Designing a minibinder against an archaeal RNA polymerase RBP11-like domain

The target is a DNA-directed RNA polymerase RBP11-like dimerisation domain-containing protein from Archaea.

Target sequence: MEIEVLREDKEGFEIRLVGEDHTFPNLLNTALNRNKKVMAAAYKVDHPLVGAPTLFFRLKKVADVPEIPVGKIKGIGPKTAEQLEAVGIRTASQLVMATEERLARTGISEKLLAKYLDEARKAVPEDRFGYRAVLKETLKEISRELEGVKKGFKGAAR

Starting binder: SFEDQERAAYEALSEFFEDYGAEGPLEKAEEAIADFFERVRDSEADDDDVDEAFEEFTEDFLEFQLERLEEALDEA

Backbone model:
């Protein structure tokens, strides 16, 4: 199973579940709609023959952790920050996503760029809006209820 | 009895899926349960073996997918 993040912003979180049929997204959609932090959740399948399910949900209250400026990345001083900004790289997220062509325009050596990229990846907010935390909370709730299923079977038909 | 065990498995999973309003998955669960108990019957398993095998079935059917989704989310 693979996840493709299609959208992640203040308006919502949208993922494609590659390698799944309709069983799991339906269950997950219902569980998300029960989560008190979730405003709404929906799923769809784009194409019957090829489509992977897509899940979308919105939170009632969206976190917004500020982006980390490149100048605050370990090892990046004011001069290096200016070189990065000159090619449009102002944040750790932008640095991580920069193309090799754009990085080459900085004039920074490949060895130093590799070091800065490693530090930038450590600094990137993983769950800036809080969607991933809510999704994980929901998965744990489903798992907890499934333990009740196993107990129900073991306690039956002796 | 084997029939009592199959009925108990269906009831346990159907309560789970009905609670989630997931009727489509319930049909797949019923089919999967029937296939599972058909294989158990051919293996001449005892009650303790059936209990253990049902735990493995439940893990493969649902929990594995939940764990894989959480791992995929961490990688995304």
């Amino acid at each position: 199973m693979e996840i493709e993040v299609l959208r992640e912003d203040k308006e919502g979180f949208e993922i494609r579940l590659v390698g799944e049929d309709h069983t799991f997204p339906n269950l997950l959609n219902t569980a998300l709609n029960r989560n008190k932090k979730v405003m709404a959740a929906a799923y769809k399948v784009d194409h019957p023959l090829v489509g992977a399910p897509t899940l979308f949900f919105r939170l009632k209250k969206v976190a917004d952790v500020p982006e980390i400026p490149v100048g605050k990345i370990k090892g990046i001083g004011p001069k290096t920050a200016e070189q990065l900004e000159a090619v449009g790289i102002r944040t750790a997220s932008q640095l991580v996503m920069a193309t090799e062509e754009r990085l080459a325009r900085t004039g920074i050596s490949e060895k130093l760029l590799a070091k800065y990229l490693d530090e930038a990846r450590k600094a990137v907010p993983e769950d800036r809006f809080g969607y991933r935390a809510v999704l994980k909370e929901t998965l744990k709730e489903i798992s907890r209820e499934l333990e009740g299923v196993k107990k129900g079977f073991k306690g039956a038909a002796r | 009895s084997f029939e009592d065990q199959e009925r108990a498995a269906y009831e346990a999973l159907s309560e789970f899926f009905e609670d989630y309003g997931a009727e489509g998955p319930l049909e797949k669960a019923e089919e999967a349960i029937a296939d599972f108990f058909e294989r158990v019957r051919d293996s001449e398993a005892d009650d303790d073996d059936v209990d253990e095998a049902f735990e493995e079935f439940t893990e493969d059917f649902l929990e594995f997918q939940l764990e894989r989704l959480e791992e995929a989310l961490d990688e995304a």

Every structure here is computed, and every effect on binding is a judgement drawn from a predicted interface, with nothing measured.

Suppose the binder takes D to N at position 47 and T to V at position 58. Is that worth doing? Probably, yes: a gain in binding is predicted, and this becomes the running best. Both sites lie in the binder's third helix. D47 has no steady partner, and N47 only grazes the target's R158. T58 rests against the target's L146 and K150, while V58 keeps just K150. Trading a hydroxyl for a methyl may suit these greasy side-chain stretches, but the contacts show no clear gain, and neither replacement can take the credit alone.

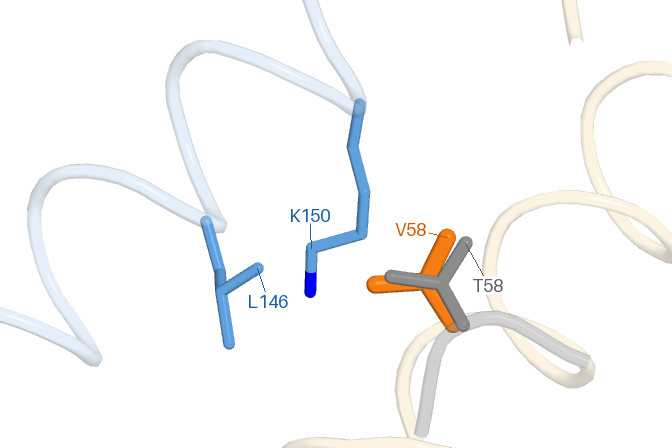
T to V at binder position 58 beside target L146 and K150, with the old side chain gray, the new one orange and the target's residues blue. Here and below, any dashes link polar atoms that lie close in one sampled model; the text follows the consensus of the predictions, so the two can differ.

Does Q to H at position 5 strengthen the binder's hold? No, predicted binding gets much weaker. In the first helix, Q5 touches the target's A157. Histidine keeps that contact, hydrogen bonds to the A157 backbone and reaches F153, which hardly explains a loss. Elsewhere, however, binder V50 leaves target F153 and binder D51 leaves target K154, so the ring may unsettle its neighbours. Glutamine stays.

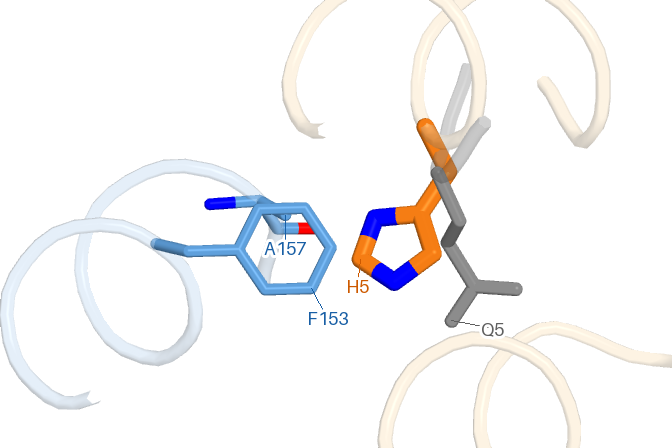
Q to H at binder position 5, with target F153 and A157.

Do E to V at position 23 and V to A at position 50 together raise affinity? No, they reduce predicted affinity, and both are dropped. Position 23, in the second helix, has no lasting target contact either way. V50 leans on the target's F153, which the shorter alanine scarcely reaches. Thinner cover for that ring is a plausible cause, though the pair cannot be separated.

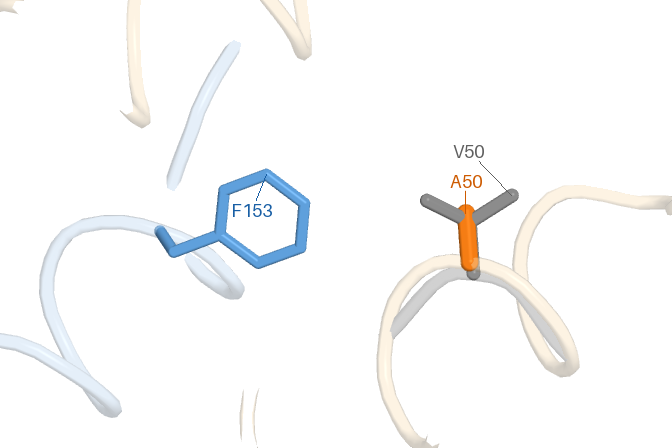
V to A at binder position 50, with target F153.

With A to G at position 8 and R to A at position 68, does the binder hold less well than the running best? Yes, less well in the model, so neither is kept. A8 lays its methyl against the target's F153, and glycine all but loses that contact, besides being a poor helix former. Position 68 only brushes the target's M1 before and after. Suspicion falls on the glycine, without proof.

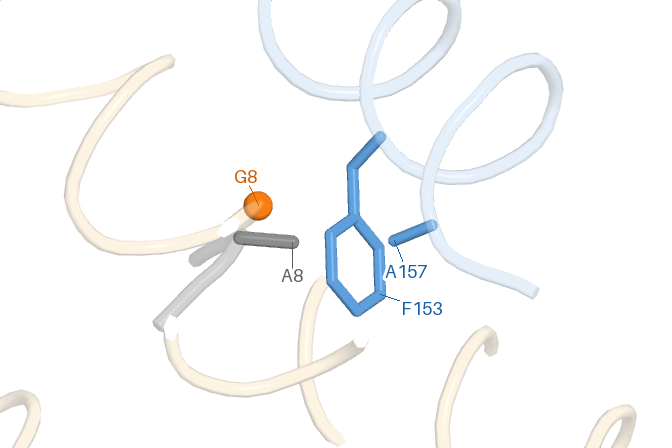
A to G at binder position 8, with target F153 and A157.

Does P to E at position 25 retain, exceed or fall short of the running best's binding? It is predicted to exceed it, and becomes the new running best. The binder's proline, in the second helix, simply rests on target T23. Glutamate lies against the target's F24, P25 and N26, hydrogen bonding to the N26 side chain and the backbone of N26 and L27. A carboxylate is a good partner for exposed backbone NH groups near the start of a helix, which may explain the gain.

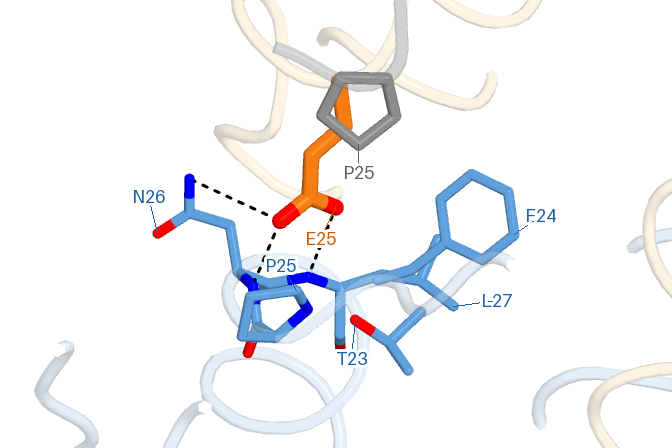
P to E at binder position 25, with target T23, F24, P25, N26 and L27.

Are A to W at position 22 and E to Q at position 25 worth making? Probably not; binding is predicted to fall sharply, and the running best stands. In the binder's loop, A22 touches target N26, whereas tryptophan settles on F24 and L27. Q25 holds none of glutamate's hydrogen bonds, and binder F17, F61 and L62 all lose target F24. Crowding by the large ring, the missing charge, or both could be responsible.

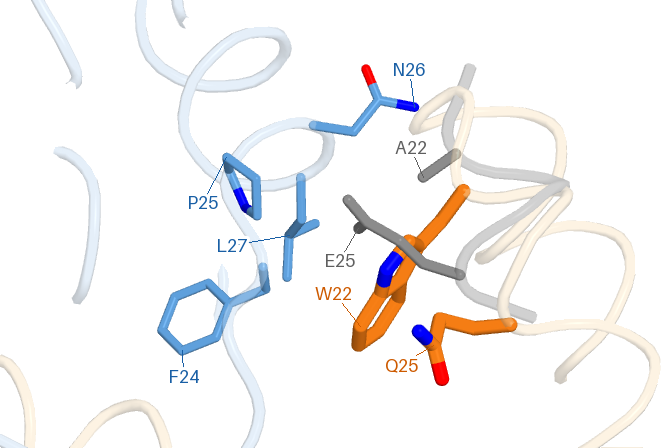
E to Q at binder position 25 and A to W at position 22, with target F24, P25, N26 and L27.

Do A to E at position 12 and Q to R at position 65 tighten the grip? Yes, modelled binding strengthens, and this round gives the new running best. A12 hardly meets the target's V149, while the longer E12 reaches G152. In the third helix, Q65 touches target H22; arginine instead forms a salt bridge with E20 and lies against F24. A positive charge seems suited to this acidic target loop, although the credit belongs to the pair. Binder E25 also shifts, now hydrogen bonding to target T23.

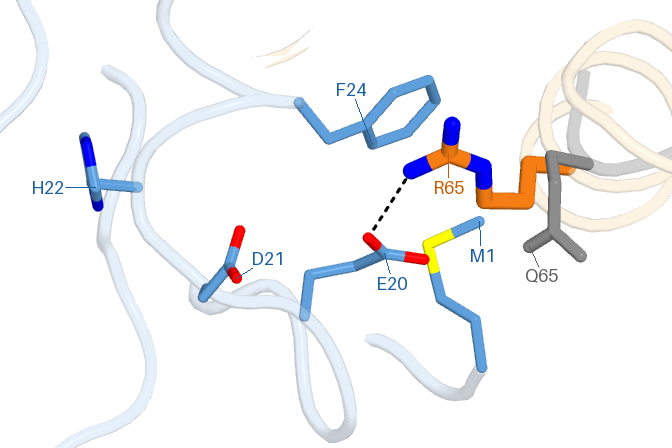
Q to R at binder position 65, with target M1, E20, D21, H22 and F24.

Is there affinity to gain from D to V at position 51 with L to F at position 73? No, predicted affinity drops steeply, and both are discarded. Valine keeps D51's contact with target K154 but cannot make its salt bridge to R158. Near the end of the third helix, L73 nestles among the target's I3, F13, L135 and K136. Phenylalanine also reaches V5, yet binder E70 and A76 lose their target contacts. The ring may be too bulky, or the lost salt bridge may matter.

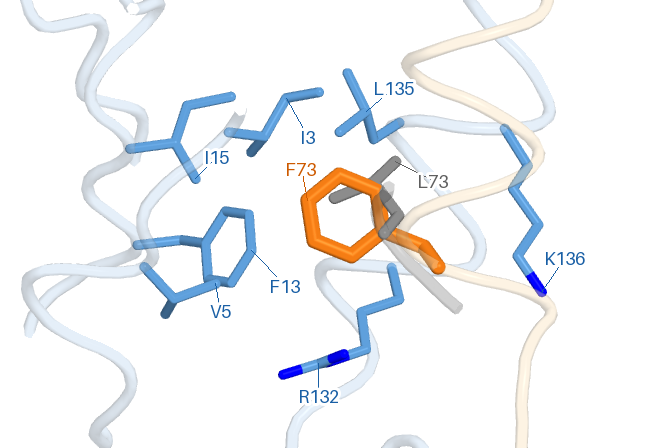
L to F at binder position 73, with target I3, V5, F13, I15, R132, L135 and K136.

Does a variant with K to N at position 28 and D to R at position 74 bind less well than the running best? Yes, far less well by prediction, so it is set aside. K28, in the second helix, forms a salt bridge with target D21 and a hydrogen bond with T23; asparagine merely skims D21. D74 pairs with target K136, whereas arginine only grazes E126. Each replacement removes a matched charge, and either could account for the fall.

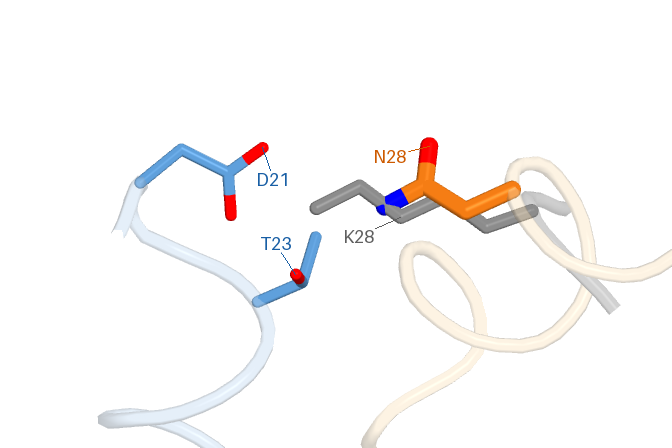
K to N at binder position 28, with target D21 and T23.

Where do F to I at position 16 and A to N at position 76 leave us: level with the running best, ahead or behind? Far behind in predicted binding, and neither is kept. I16 touches the same target residues as F16, namely E145, L146 and V149. At the binder's tip, N76 likewise keeps alanine's contacts with target I3 and R132. These contacts leave the loss unexplained, though isoleucine may fill the space less fully, and nearby binder D19 loses its salt bridge to target R34.

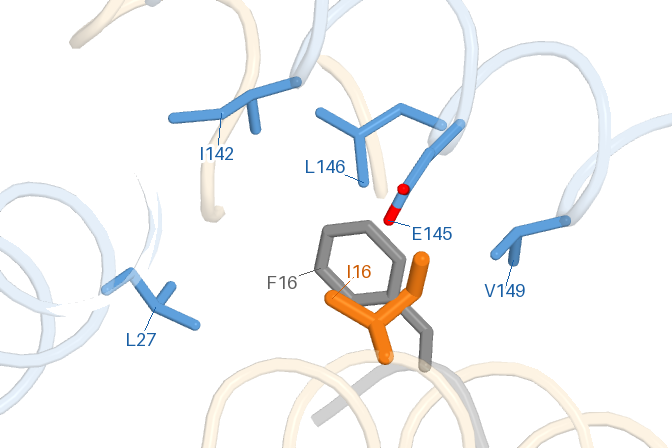
F to I at binder position 16, with target L27, I142, E145, L146 and V149.

Is L to N at position 73 worthwhile by itself? Probably not; binding is expected to fall, so leucine remains. Asparagine hydrogen bonds to the backbone of target R132 and still touches L135, but gives up I3, F13 and K136. A small polar amide appears to be a poor substitute in this largely hydrophobic pocket.

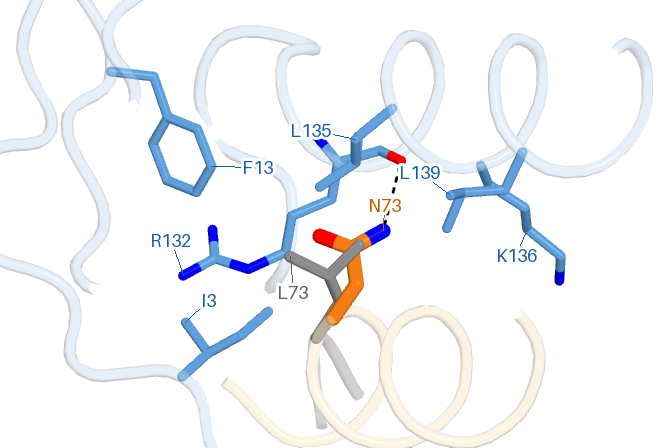
L to N at binder position 73, with target I3, F13, R132, L135, K136 and L139.

Do R to E at position 65 and A to E at position 72 help the binder hold on? No, computed binding is much weaker, and the running best is unchanged. E65 still touches target F24, but the salt bridge to E20 is gone and its negative charge sits near D21. E72 extends alanine's contact with target I3 to M1 and E2, bringing an acid to a partly greasy, partly acidic edge. Repulsion is a reasonable guess, with neither replacement tested alone.

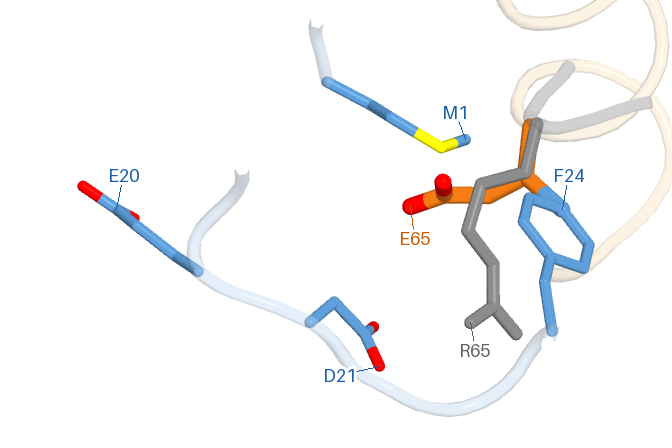
R to E at binder position 65, with target M1, E20, D21 and F24.

Does affinity improve with D to N at position 51 and L to A at position 69? No, predicted affinity declines, and we keep neither. N51, like the earlier valine, stays on target K154 without the salt bridge to R158. In the third helix, L69 touches the target's M1, L28 and L139, and alanine no longer reaches L28. A lost charge pair and a hollow in the packing are both candidate causes.

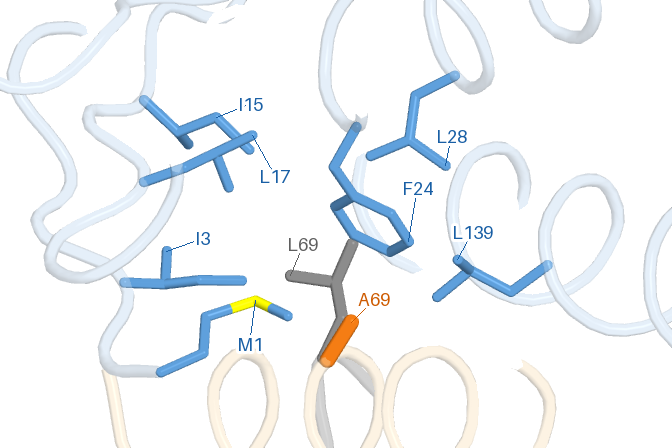
L to A at binder position 69, with target M1, I3, I15, L17, F24, L28 and L139.

Do L to Q at position 13 and L to H at position 73 leave the binder weaker than the running best? Yes, much weaker in the prediction, and both leucines stay. L13 normally rests on target V149, and L73 occupies the pocket by I3 and F13. The variant cannot be placed on the target with confidence, so there are no new contacts to read. Making both hydrophobic sites polar may simply remove too much support.

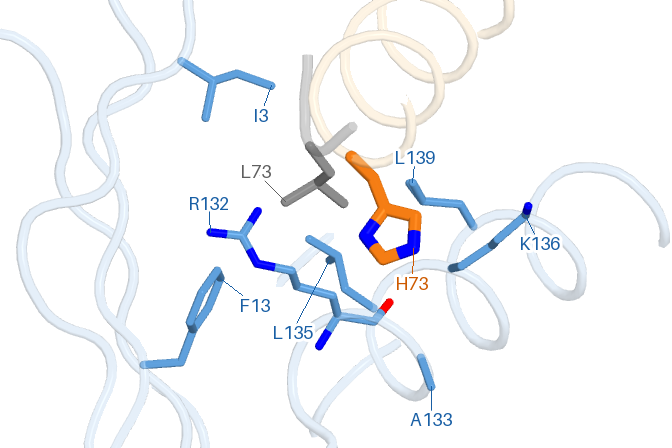
L to H at binder position 73, with target I3, F13, R132, A133, L135, K136 and L139.

Will E to K at position 25 match, beat or trail the running best? It is predicted to trail by a wide margin, so glutamate stays. Lysine might look attractive, since E25 sits near the target's acidic D21. But E25 hydrogen bonds to target T23 and the F24 backbone, while lysine only leans on H22 and T23, and binder K28 loses T23 too. With proline and glutamine also in mind, we can infer that a charged hydrogen bond acceptor suits this site.

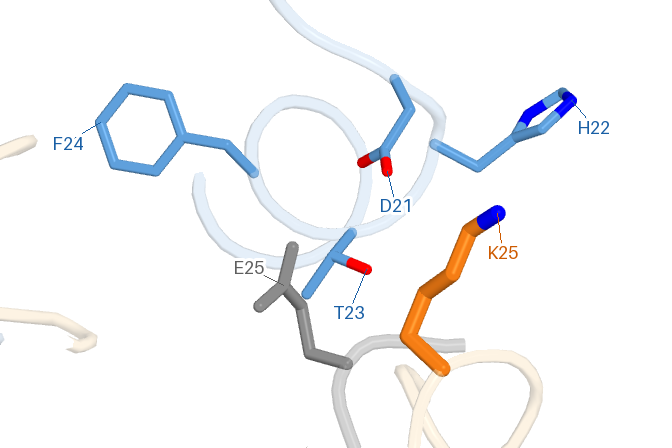
E to K at binder position 25, with target D21, H22, T23 and F24.

What about F to Y at position 17 with A to N at position 76: worth it? Not for binding; little change is expected, and the running best stands. Tyrosine loses F17's contact with target L27, while binder F16 picks up L27 and I142, perhaps compensating. N76 again preserves the contacts with target I3 and R132. Its apparent harmlessness here points toward the isoleucine at position 16 as the trouble in the earlier pairing.

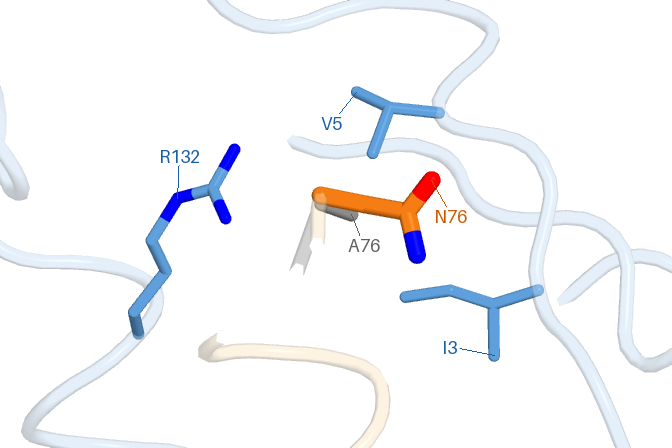
A to N at binder position 76, with target I3, V5 and R132.

Does L to Y at position 73 give a firmer hold? No, predicted binding weakens greatly, and leucine is retained. Tyrosine touches the target's F13, R132 and L135 and adds a hydrogen bond to the R132 backbone, but it loses I3 and K136, and binder A76 also leaves I3. Taken with asparagine, phenylalanine and histidine, this suggests a pocket that wants leucine's shape as well as its greasiness.

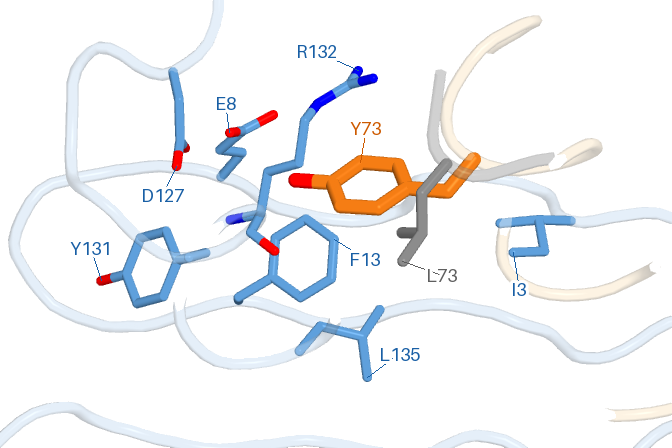
L to Y at binder position 73, with target I3, E8, F13, D127, Y131, R132 and L135.

The overall best comes from the seventh round and carries A to E at position 12, P to E at 25, D to N at 47, T to V at 58 and Q to R at 65. It is predicted to bind far better than the start, with a confidently modelled interface.

Final binder: SFEDQERAAYEELSEFFEDYGAEGELEKAEEAIADFFERVRDSEADNDDVDEAFEEFVEDFLEFRLERLEEALDEA

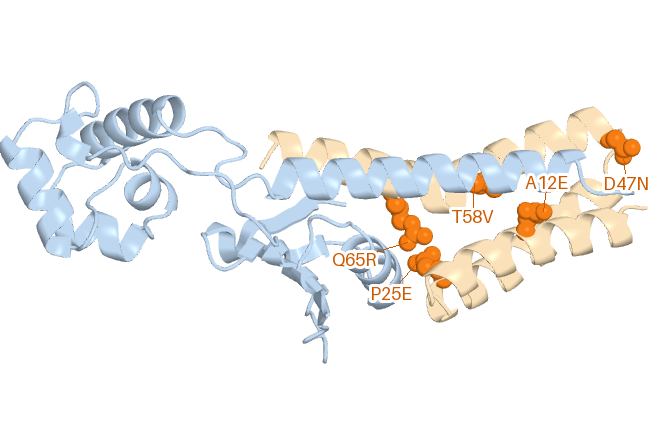
The whole final complex, with the target pale blue, the binder pale orange and the side chains that differ from the start as orange spheres.

So what does this target want? The predictions favor hydrophobic cover along its L146, V149 and F153, supplied by binder A8, L13, F16, V50, F54 and V58, with glutamine preferred to histidine at position 5. They favor leucine at binder position 73, in the pocket by target I3 and F13, and probably at 69 beside it. Around the target's E20 to F24, they favor a hydrogen bonding glutamate at binder position 25 and positive side chains at 28 and 65. Acids at binder positions 51 and 74, facing target R158 and K136, also look worth keeping. The clearest evidence concerns positions 5, 25 and 73, since the other changes come in pairs. On these predictions, avoid shrinking the side chains around target F153, putting rings or polar groups at binder position 73, and removing or reversing matched charges, even when the replacement offers an extra contact.